Biochemist: The target is the phage gp6-like head-tail connector protein from Intestinimonas butyriciproducens.

Target sequence: MDADKLARLKAYMHAEDEEDGLLCSLYEAAVTYLSGAGISDTPARASLYELAAFGLTLGYYDEMRRTDQDNPRVEENPALRRIINQLKLGEPGVL

Starting nanobody, numbered sequentially along the chain: QVKLQQSGGGLVQPGGSLRLSCAASESISDINLWGWYRQAPGNQRELVATISSSGTTNYADSVKGRFTISRDNAKNTVYLQMNNLEPGDTAVYYCNLFDLSGGPRVPKYWGQGTQVTVSS

This is the structural model for those sequences.
Amino acid sequence: MDADKLARLKAYMHAEDEEDGLLCSLYEAAVTYLSGAGISDTPARASLYELAAFGLTLGYYDEMRRTDQDNPRVEENPALRRIINQLKLGEPGVL
Amino acid sequence: QVKLQQSGGGLVQPGGSLRLSCAASESISDINLWGWYRQAPGNQRELVATISSSGTTNYADSVKGRFTISRDNAKNTVYLQMNNLEPGDTAVYYCNLFDLSGGPRVPKYWGQGTQVTVSS
Repeated sequence: MDADKLARLKAYMHAEDEEDGLLCSLYEAAVTYLSGAGISDTPARASLYELAAFGLTLGYYDEMRRTDQDNPRVEENPALRRIINQLKLGEPGVL
Repeated sequence: QVKLQQSGGGLVQPGGSLRLSCAASESISDINLWGWYRQAPGNQRELVATISSSGTTNYADSVKGRFTISRDNAKNTVYLQMNNLEPGDTAVYYCNLFDLSGGPRVPKYWGQGTQVTVSS
């Protein structure tokens, strides 16, 4: 994960500097999921793709900080769901 | 259902060392995150260390240089090596495992907790 992207992620999440390793780990998981879902990171879609990857990363981060009980899953974030769905509809070969 | 079983812990003098272990009852996806948390009496549970499936680690400032997280994927186990223990490290330690392969779905699993007491 390059330094510019990490800086944008930290700004998006309001994250502290001491968590860079954690944020990189969560971001890599988000990108791996999107790749496995058939979602491509292309120049034409770079901003929307980044919002999806960052949104997943924030959801993972929030879920791991919930330590007192089970909470709603990341999948229940309506804004993130809309972004992922829009990316899927833009892929070649989408039903 | 995945269960996490913790072992290790106990009573130790200041400056001592302990190694905590946490084993999952079955393997999960290749994309996961292990964590160690701790909770002292009267405090919120706090994150201590994490290790990703790629081996990337992160530590709370209070334990950097003293604690080391590691994993053994063949045994579905995470470890926390705690060195130069201080009375302020006294807490119940919990392991945690996040399955990150489902994207918006993030199953998480907690261990039962292990007491660590550092007293002179």

Structural biologist: Every structure and binding effect here is computed, not measured.

Biochemist: Is the nanobody's Ser52Glu/Ser101Tyr variant predicted to strengthen or weaken binding?

Structural biologist: It is predicted to weaken it greatly. Ser52 in binding loop CDR2 only grazes target Ser25, and Ser101 in CDR3 only grazes target Tyr33. With both enlarged, no reliable pose emerges. Glutamate near target Glu28 might be repelled, but either replacement could be responsible. The starting design remains the template, the best so far.

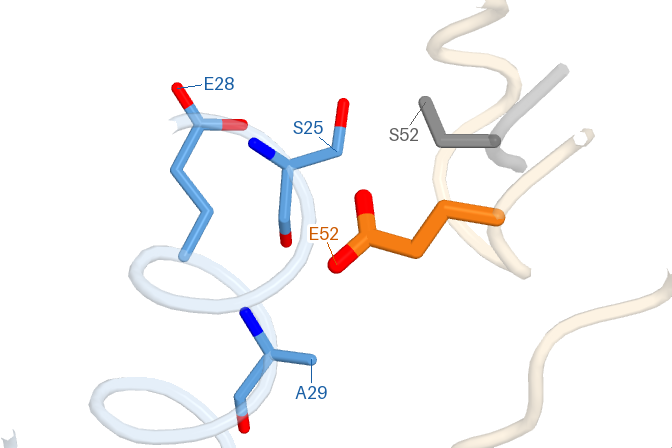
Ser52Glu near target Ser25, Glu28 and Ala29, with the old side chain gray, the new one orange and target residues blue. Here and below, any dashes link polar atoms that lie close in one sampled model; only those that persist from model to model count as bonds in the text.

Biochemist: Indicate whether Leu33Gln/Gly103Asp raises, lowers or preserves predicted binding.

Structural biologist: It lowers it sharply. Leu33 in CDR1 rests against target Met64, while Gly103 in CDR3 skims target Tyr33, Leu56 and Tyr60. The variant has no dependable pose. Both replacements bring polar groups to largely hydrophobic surfaces, where shedding water is probably costly.

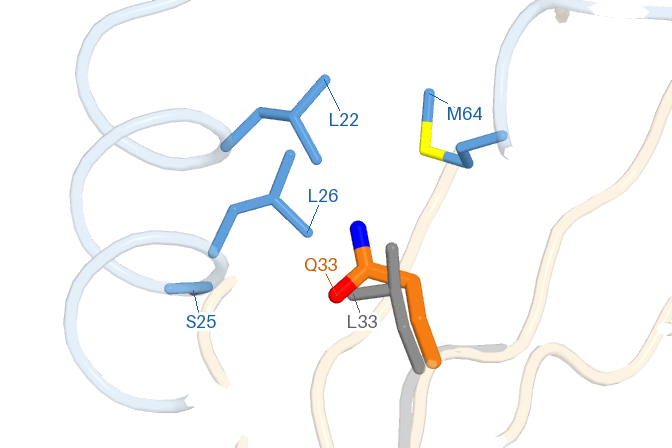
Leu33Gln with target Leu22, Ser25, Leu26 and Met64.

Biochemist: Does Ile31Arg/Leu100Gly lose or gain affinity relative to the template?

Structural biologist: It loses a great deal of predicted affinity. Ile31 in CDR1 lies against target Ala29 and Thr32, and Leu100 in CDR3 against target Ala29 and Tyr60. The model cannot place this variant with confidence. Arginine may crowd the helix while glycine leaves a hollow, though their effects can't be separated.

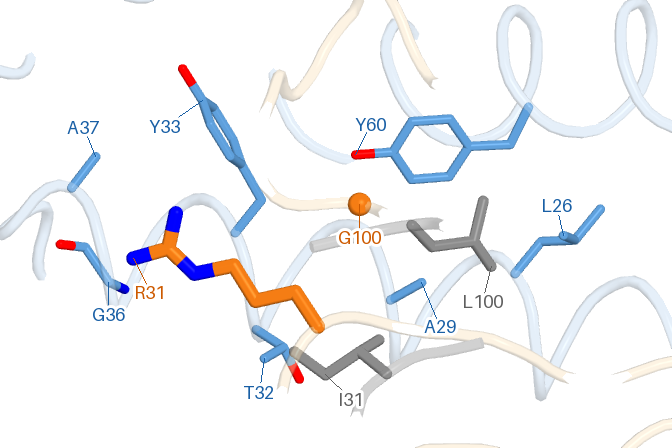
Ile31Arg/Leu100Gly with target residues including Ala29, Thr32 and Tyr60.

Biochemist: Does Ile31Asn compromise recognition of the target?

Structural biologist: No, predicted recognition improves. Asparagine keeps isoleucine's packing against target Ala29 and Thr32 and adds a hydrogen bond to the Ala29 backbone. A compact amide seems well suited to reaching that backbone without giving up the fit. This variant becomes the template.

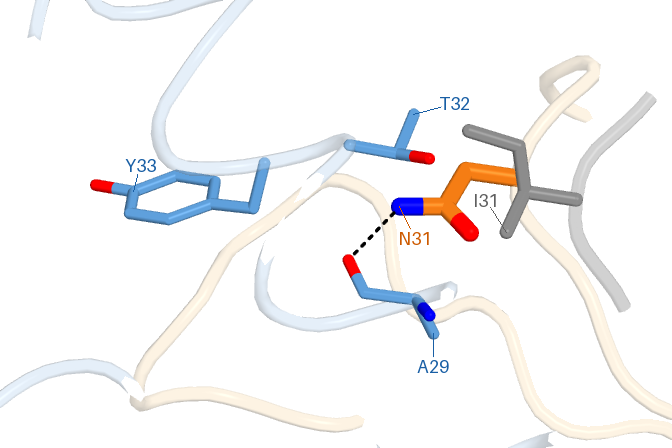
Ile31Asn with target Ala29, Thr32 and Tyr33.

Biochemist: What's the verdict on Ser52His/Ser54Asp?

Structural biologist: Unfavorable, with much weaker predicted binding. Ser52 brushes target Ser25 and Glu28, whereas histidine brushes only Ser25. Ser54, also in CDR2, hydrogen-bonds to target Glu28, but aspartate finds no lasting contact. Trading a hydrogen-bond donor for a negative charge beside glutamate is a likely cause, although histidine may contribute.

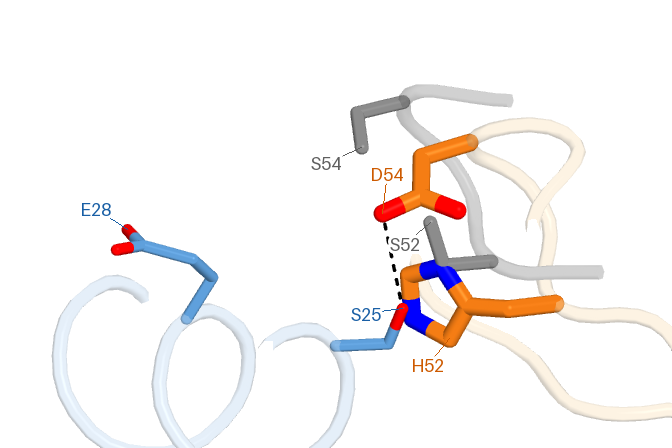
Ser52His/Ser54Asp with target Ser25 and Glu28.

Biochemist: Is Leu100Met predicted to strengthen or weaken binding?

Structural biologist: Neither; predicted binding stays about the same. Methionine covers target Ala29 and Tyr60 as leucine does. The binder's Phe98 and Gly103 gain contacts with Tyr60, while its Val106 loses target Glu63. One hydrophobic side chain apparently stands in for the other, and the template keeps leucine.

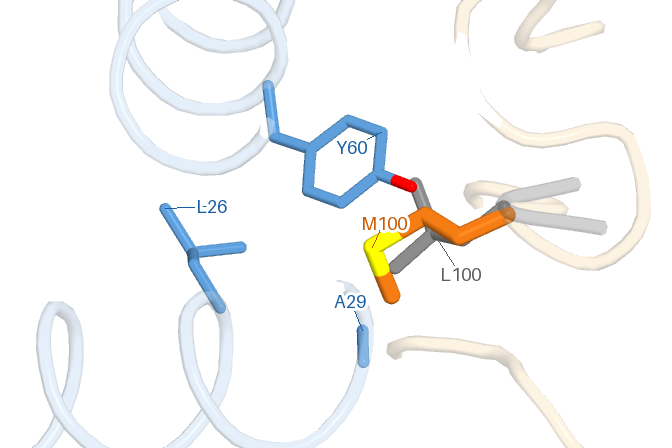
Leu100Met with target Leu26, Ala29 and Tyr60.

Biochemist: Indicate whether Thr56Ile/Pro107Glu raises, lowers or preserves predicted binding.

Structural biologist: It raises it. Thr56 in CDR2 only skims target Gly21, Ser25 and Glu28, whereas isoleucine settles onto Gly21, where the lack of a side chain leaves room on the helix. In CDR3, Pro107 has no stable contact, and glutamate just reaches target Arg73. The binder's Gly103 backbone also gains a hydrogen bond to target Tyr60. Neither replacement can take sole credit, and both enter the template.

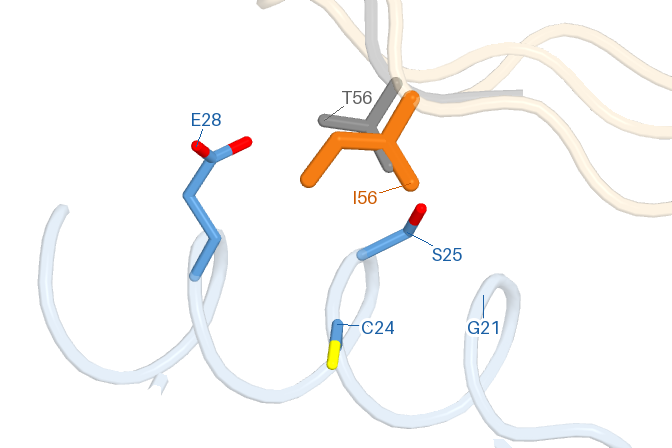
Thr56Ile with target Gly21, Cys24, Ser25 and Glu28.

Biochemist: Does Gly103Lys lose or gain affinity relative to that template?

Structural biologist: It loses predicted affinity. Glycine's backbone bond to target Tyr60 disappears, and lysine barely reaches target Tyr33. The neighboring Pro104 comes away from target Tyr33 and Leu56, although the binder's Phe98 gains Tyr60. I infer that the loop needs glycine's small size or backbone freedom to sit properly.

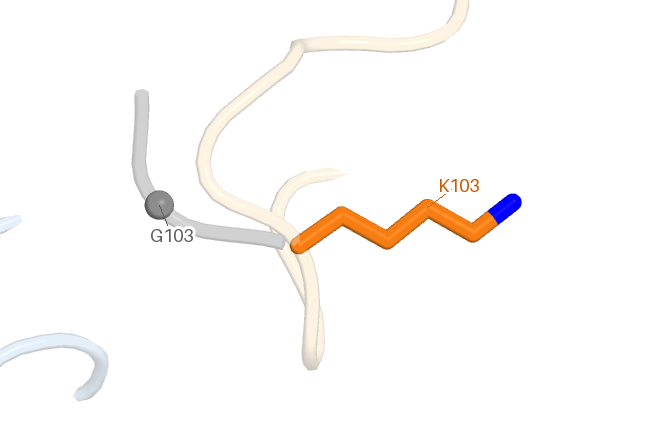
Gly103Lys, with the old binder laid onto the new pose and no target residue close enough to draw.

Biochemist: Does Gly103Val/Arg105Tyr compromise recognition?

Structural biologist: Yes, predicted recognition suffers. Valine packs against target Tyr33 and Leu56, but the backbone bond to target Tyr60 goes, as does the binder's Pro104 contact with Tyr33. At CDR3 position 105, tyrosine lies against target Val74 just as arginine does. The losses resemble those with lysine at 103, though removing arginine's charge may also matter.

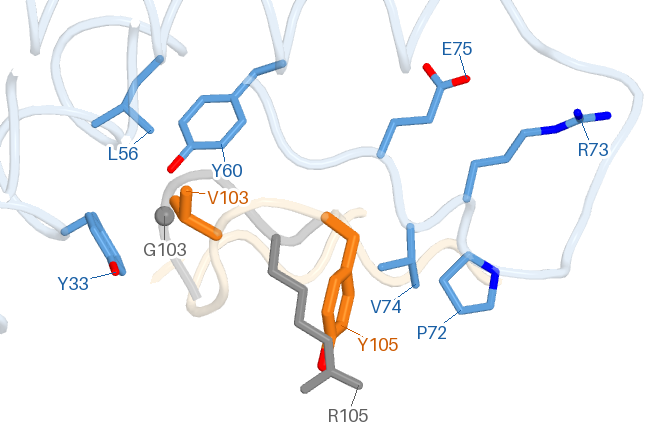
Gly103Val/Arg105Tyr with target residues including Tyr33, Leu56, Tyr60 and Val74.

Biochemist: What's the verdict on Val106Pro?

Structural biologist: Neutral, with predicted binding essentially unchanged. Proline keeps this CDR3 position against target Tyr60 and adds target Val74. The binder's Phe98 also reaches Tyr60, and its Arg105 forms a salt bridge with target Glu76. The contacts don't explain why these additions bring no benefit. Valine stays.

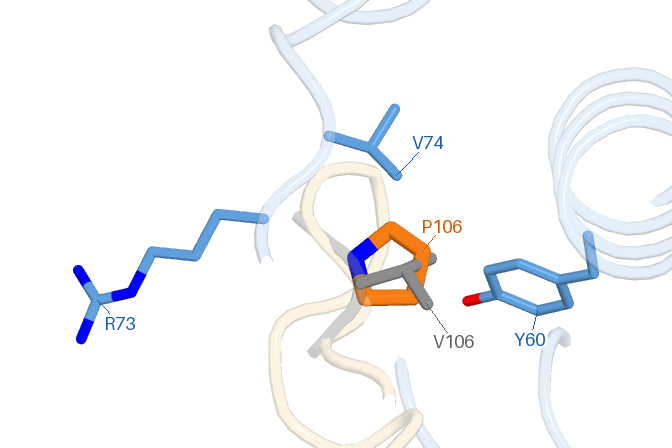
Val106Pro with target Tyr60, Arg73 and Val74.

Biochemist: Is Leu100Gly/Pro104His predicted to strengthen or weaken binding?

Structural biologist: It is predicted to weaken it. Glycine makes a backbone hydrogen bond to target Tyr60 but gives up leucine's packing on target Ala29 and Tyr60. Pro104 nestles against target Tyr33, Leu56 and Ile84, whereas histidine instead touches and hydrogen-bonds to target Glu76. The new polar bonds probably can't repay the hydrophobic contact lost across the two positions.

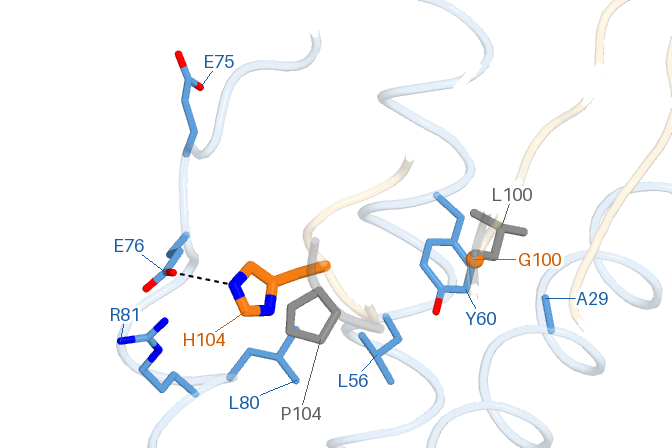
Leu100Gly/Pro104His with target residues including Ala29, Leu56, Tyr60 and Glu76.

Biochemist: Indicate whether Ile56His/Gly103Ile raises, lowers or preserves predicted binding.

Structural biologist: It lowers it substantially. Histidine stays on target Gly21 and adds a hydrogen bond to target Ser25, yet the binder's nearby Thr50 and Ser52 lose their packing on target Leu22 and Ser25. Ile103 lies against target Tyr33 and Leu56 but lacks glycine's bond to target Tyr60, and the binder's Pro104 again leaves Tyr33. Even with the Leu100 backbone now bonding to Tyr60, both loops may be less well seated.

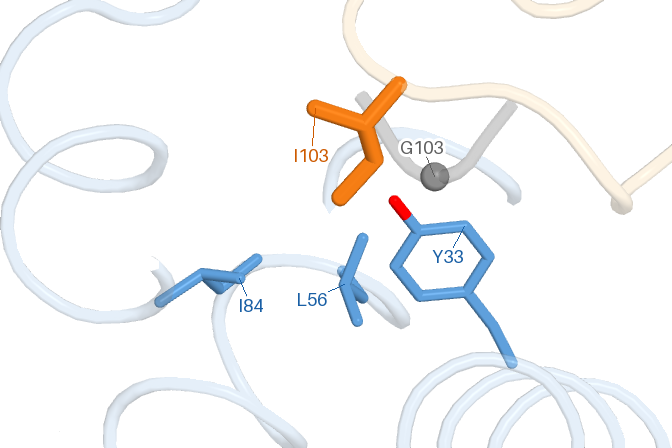
Gly103Ile with target Tyr33, Leu56 and Ile84, the old binder laid onto the new pose.

Biochemist: Does Phe98Met lose or gain affinity relative to the template?

Structural biologist: Neither gain nor loss is predicted. Phe98 in CDR3 lies against target Glu63 and Met64, and methionine against target Tyr60 and Met64. The binder's Pro104 gains target Glu76, while its Leu33 loses Met64 and its Asn58 loses a hydrogen bond to the target Leu22 backbone. An aromatic ring seems dispensable if hydrophobic bulk remains, but the template keeps phenylalanine.

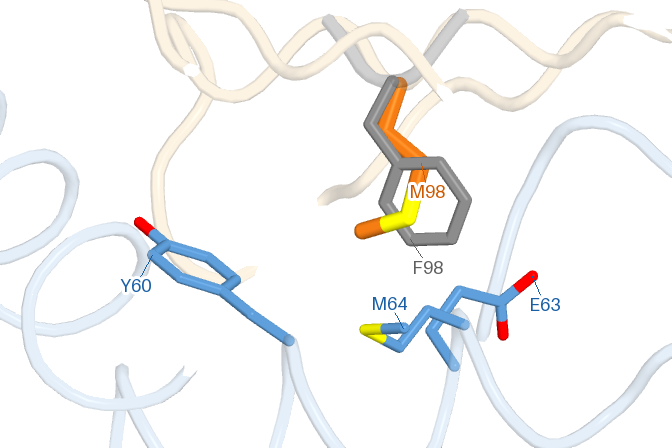
Phe98Met with target Tyr60, Glu63 and Met64.

Biochemist: Does Leu100Met/Lys108Gln compromise recognition?

Structural biologist: No, predicted recognition improves, and this becomes the template. Methionine holds target Ala29 and Tyr60 and now reaches target Leu26. At CDR3 position 108, glutamine keeps lysine's hydrogen bond to the target Glu63 backbone, but drops the salt bridge to Glu63 and the bond to the target Arg66 backbone. The binder's Pro104 gains packing on target Val74 and a backbone-to-backbone bond with target Glu75, while framework Tyr37 and Arg45 let go of the target around Met64 and Thr67.

The binder may be settling differently, with CDR3 taking more of the load. Leu100Met alone is neutral on an earlier template, so the gain could come from glutamine or from the combination.

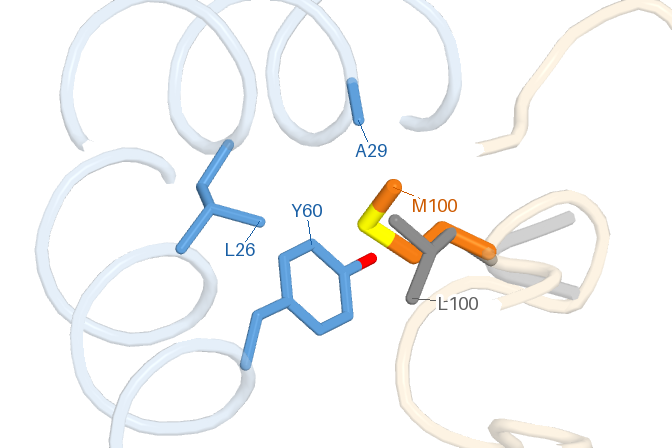
Leu100Met with target Leu26, Ala29 and Tyr60.

Biochemist: What's the verdict on Thr57Ala?

Structural biologist: Unfavorable, with weaker predicted binding. Thr57 in CDR2 hardly touches target Gly21, and alanine makes no persistent contact. On either side, however, Ile56 loses target Cys24 and Asn58 loses its bond to the target Leu22 backbone. The binder's Met100 also leaves target Leu26, though its Trp110 gains target Gln69. Threonine favors extended strands, so it may hold its neighbors in position.

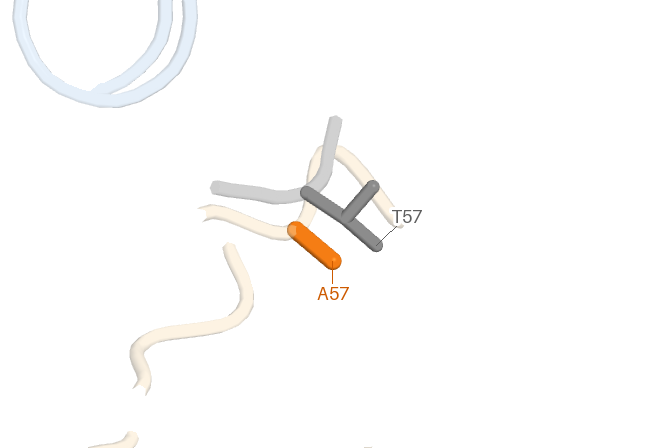
Thr57Ala, with no target residue close enough to draw.

Biochemist: Is Met100Asp predicted to strengthen or weaken binding?

Structural biologist: It is predicted to weaken it severely. Methionine fills the space among target Leu26, Ala29 and Tyr60, and with aspartate no credible pose remains. A short, charged side chain presumably neither fills that hydrophobic site nor tolerates burial there. This single replacement shows how much depends on position 100.

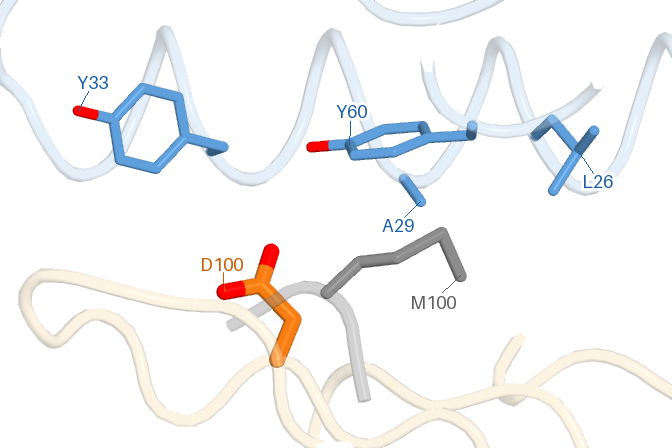
Met100Asp with target Leu26, Ala29, Tyr33 and Tyr60, the variant laid onto the earlier design's pose.

Biochemist: Indicate whether Thr50Asp/Gln108Leu raises, lowers or preserves predicted binding.

Structural biologist: It lowers it by a wide margin. Thr50 in CDR2 lightly touches target Leu22 and Met64, and aspartate brushes only Leu22. Leucine packs against target Met64 and Arg66 but cannot make glutamine's side-chain kind of hydrogen bond, and the link to the target Glu63 backbone is gone. The binder's Ser52 and Ile56 lose their packing on the target helix, despite new contacts from its Pro104 and Tyr109. The charge beside hydrophobic residues, the missing bond or both could be to blame.

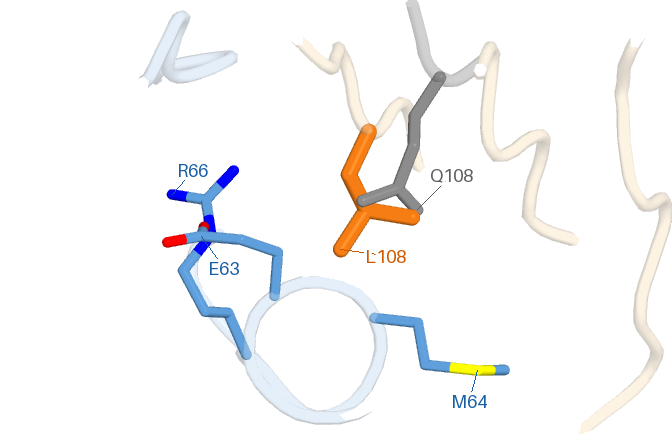
Gln108Leu with target Glu63, Met64 and Arg66.

Biochemist: Does Ile56Ser/Arg105Lys lose or gain affinity relative to the template?

Structural biologist: It loses predicted affinity. Isoleucine covers target Gly21 and Cys24, whereas serine merely grazes target Ser25. Arginine forms a salt bridge with target Glu75, but lysine lies against target Glu76 without one. The binder's Ser52 and Met100 lose some packing too. Keeping the positive charge doesn't preserve the pairing, and either shorter side chain may account for the decline.

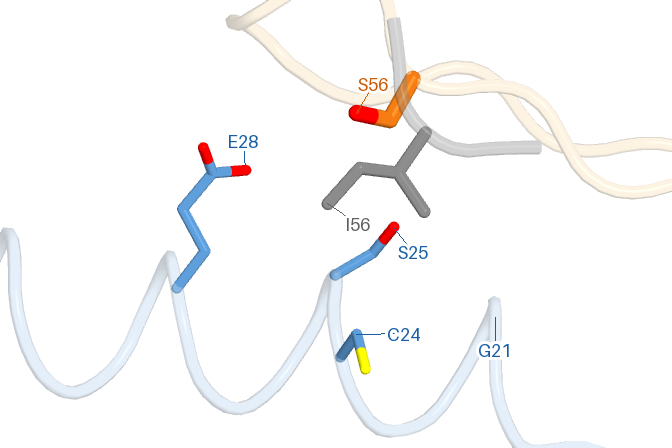
Ile56Ser with target Gly21, Cys24, Ser25 and Glu28.

Biochemist: Does Ser101Met/Pro104Tyr compromise recognition?

Structural biologist: Yes, predicted recognition is compromised. Methionine, like serine, only skims target Tyr33. Tyrosine keeps proline's contact with target Leu56, packs against target Glu76 and Ile84, and hydrogen-bonds to target Glu76 and Arg81. But it gives up target Tyr33, Val74 and the backbone bond with Glu75, and the binder's Arg105 loses its packing on Glu75. Proline's compact, rigid ring may shape the loop better, though no variant changes it alone.

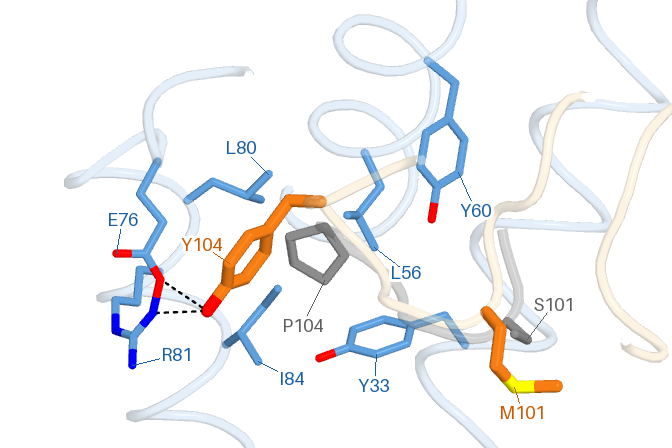
Ser101Met/Pro104Tyr with target residues including Tyr33, Leu56, Glu76, Arg81 and Ile84.

Biochemist: Which design is best overall?

Structural biologist: The template from step 14, carrying Ile31Asn/Thr56Ile/Leu100Met/Pro107Glu/Lys108Gln. It is predicted to bind far better than the starting nanobody, with a confidently modelled interface.

Final sequence: QVKLQQSGGGLVQPGGSLRLSCAASESISDNNLWGWYRQAPGNQRELVATISSSGITNYADSVKGRFTISRDNAKNTVYLQMNNLEPGDTAVYYCNLFDMSGGPRVEQYWGQGTQVTVSS

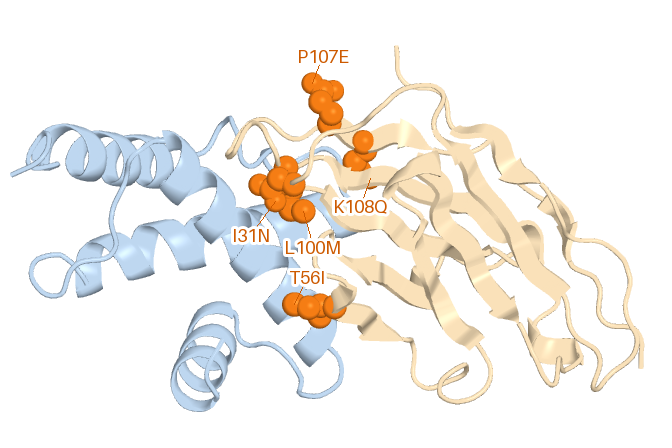
The whole final complex, with the target pale blue, the binder pale orange and side chains that differ from the start as orange spheres.

Biochemist: What does this target want from a binder?

Structural biologist: The predictions favor a hydrophobic center supplied largely by CDR3. Binder position 100 wants methionine or leucine against target Ala29 and Tyr60. Phenylalanine or methionine at 98 covers target Met64, alongside the binder's Leu33, and valine or proline at 106 rests on Tyr60. Gly103 and Pro104 appear to seat the loop, with glycine's backbone bonded to target Tyr60 and proline against target Tyr33, Leu56 and Val74.

Around that center, they favor well-placed polar groups: binder Asn31 to the target Ala29 backbone, Ser54 to Glu28, Asn58 to the Gly21 and Leu22 backbone, Arg105 to Glu75, and Gln108 to the Glu63 backbone. In CDR2, Ile56 covers target Gly21 and Cys24, with Thr57 apparently supporting it.

The clearest things to avoid are aspartate at binder position 100, lysine at 103 and alanine at 57. Paired replacements also caution against other side chains at 103, glycine at 100, large rings at 104, bulk at 52, and negative charges in CDR2 facing target Leu22 or Glu28. Extra contacts bring no predicted benefit here when they come at the cost of those that seat the loops.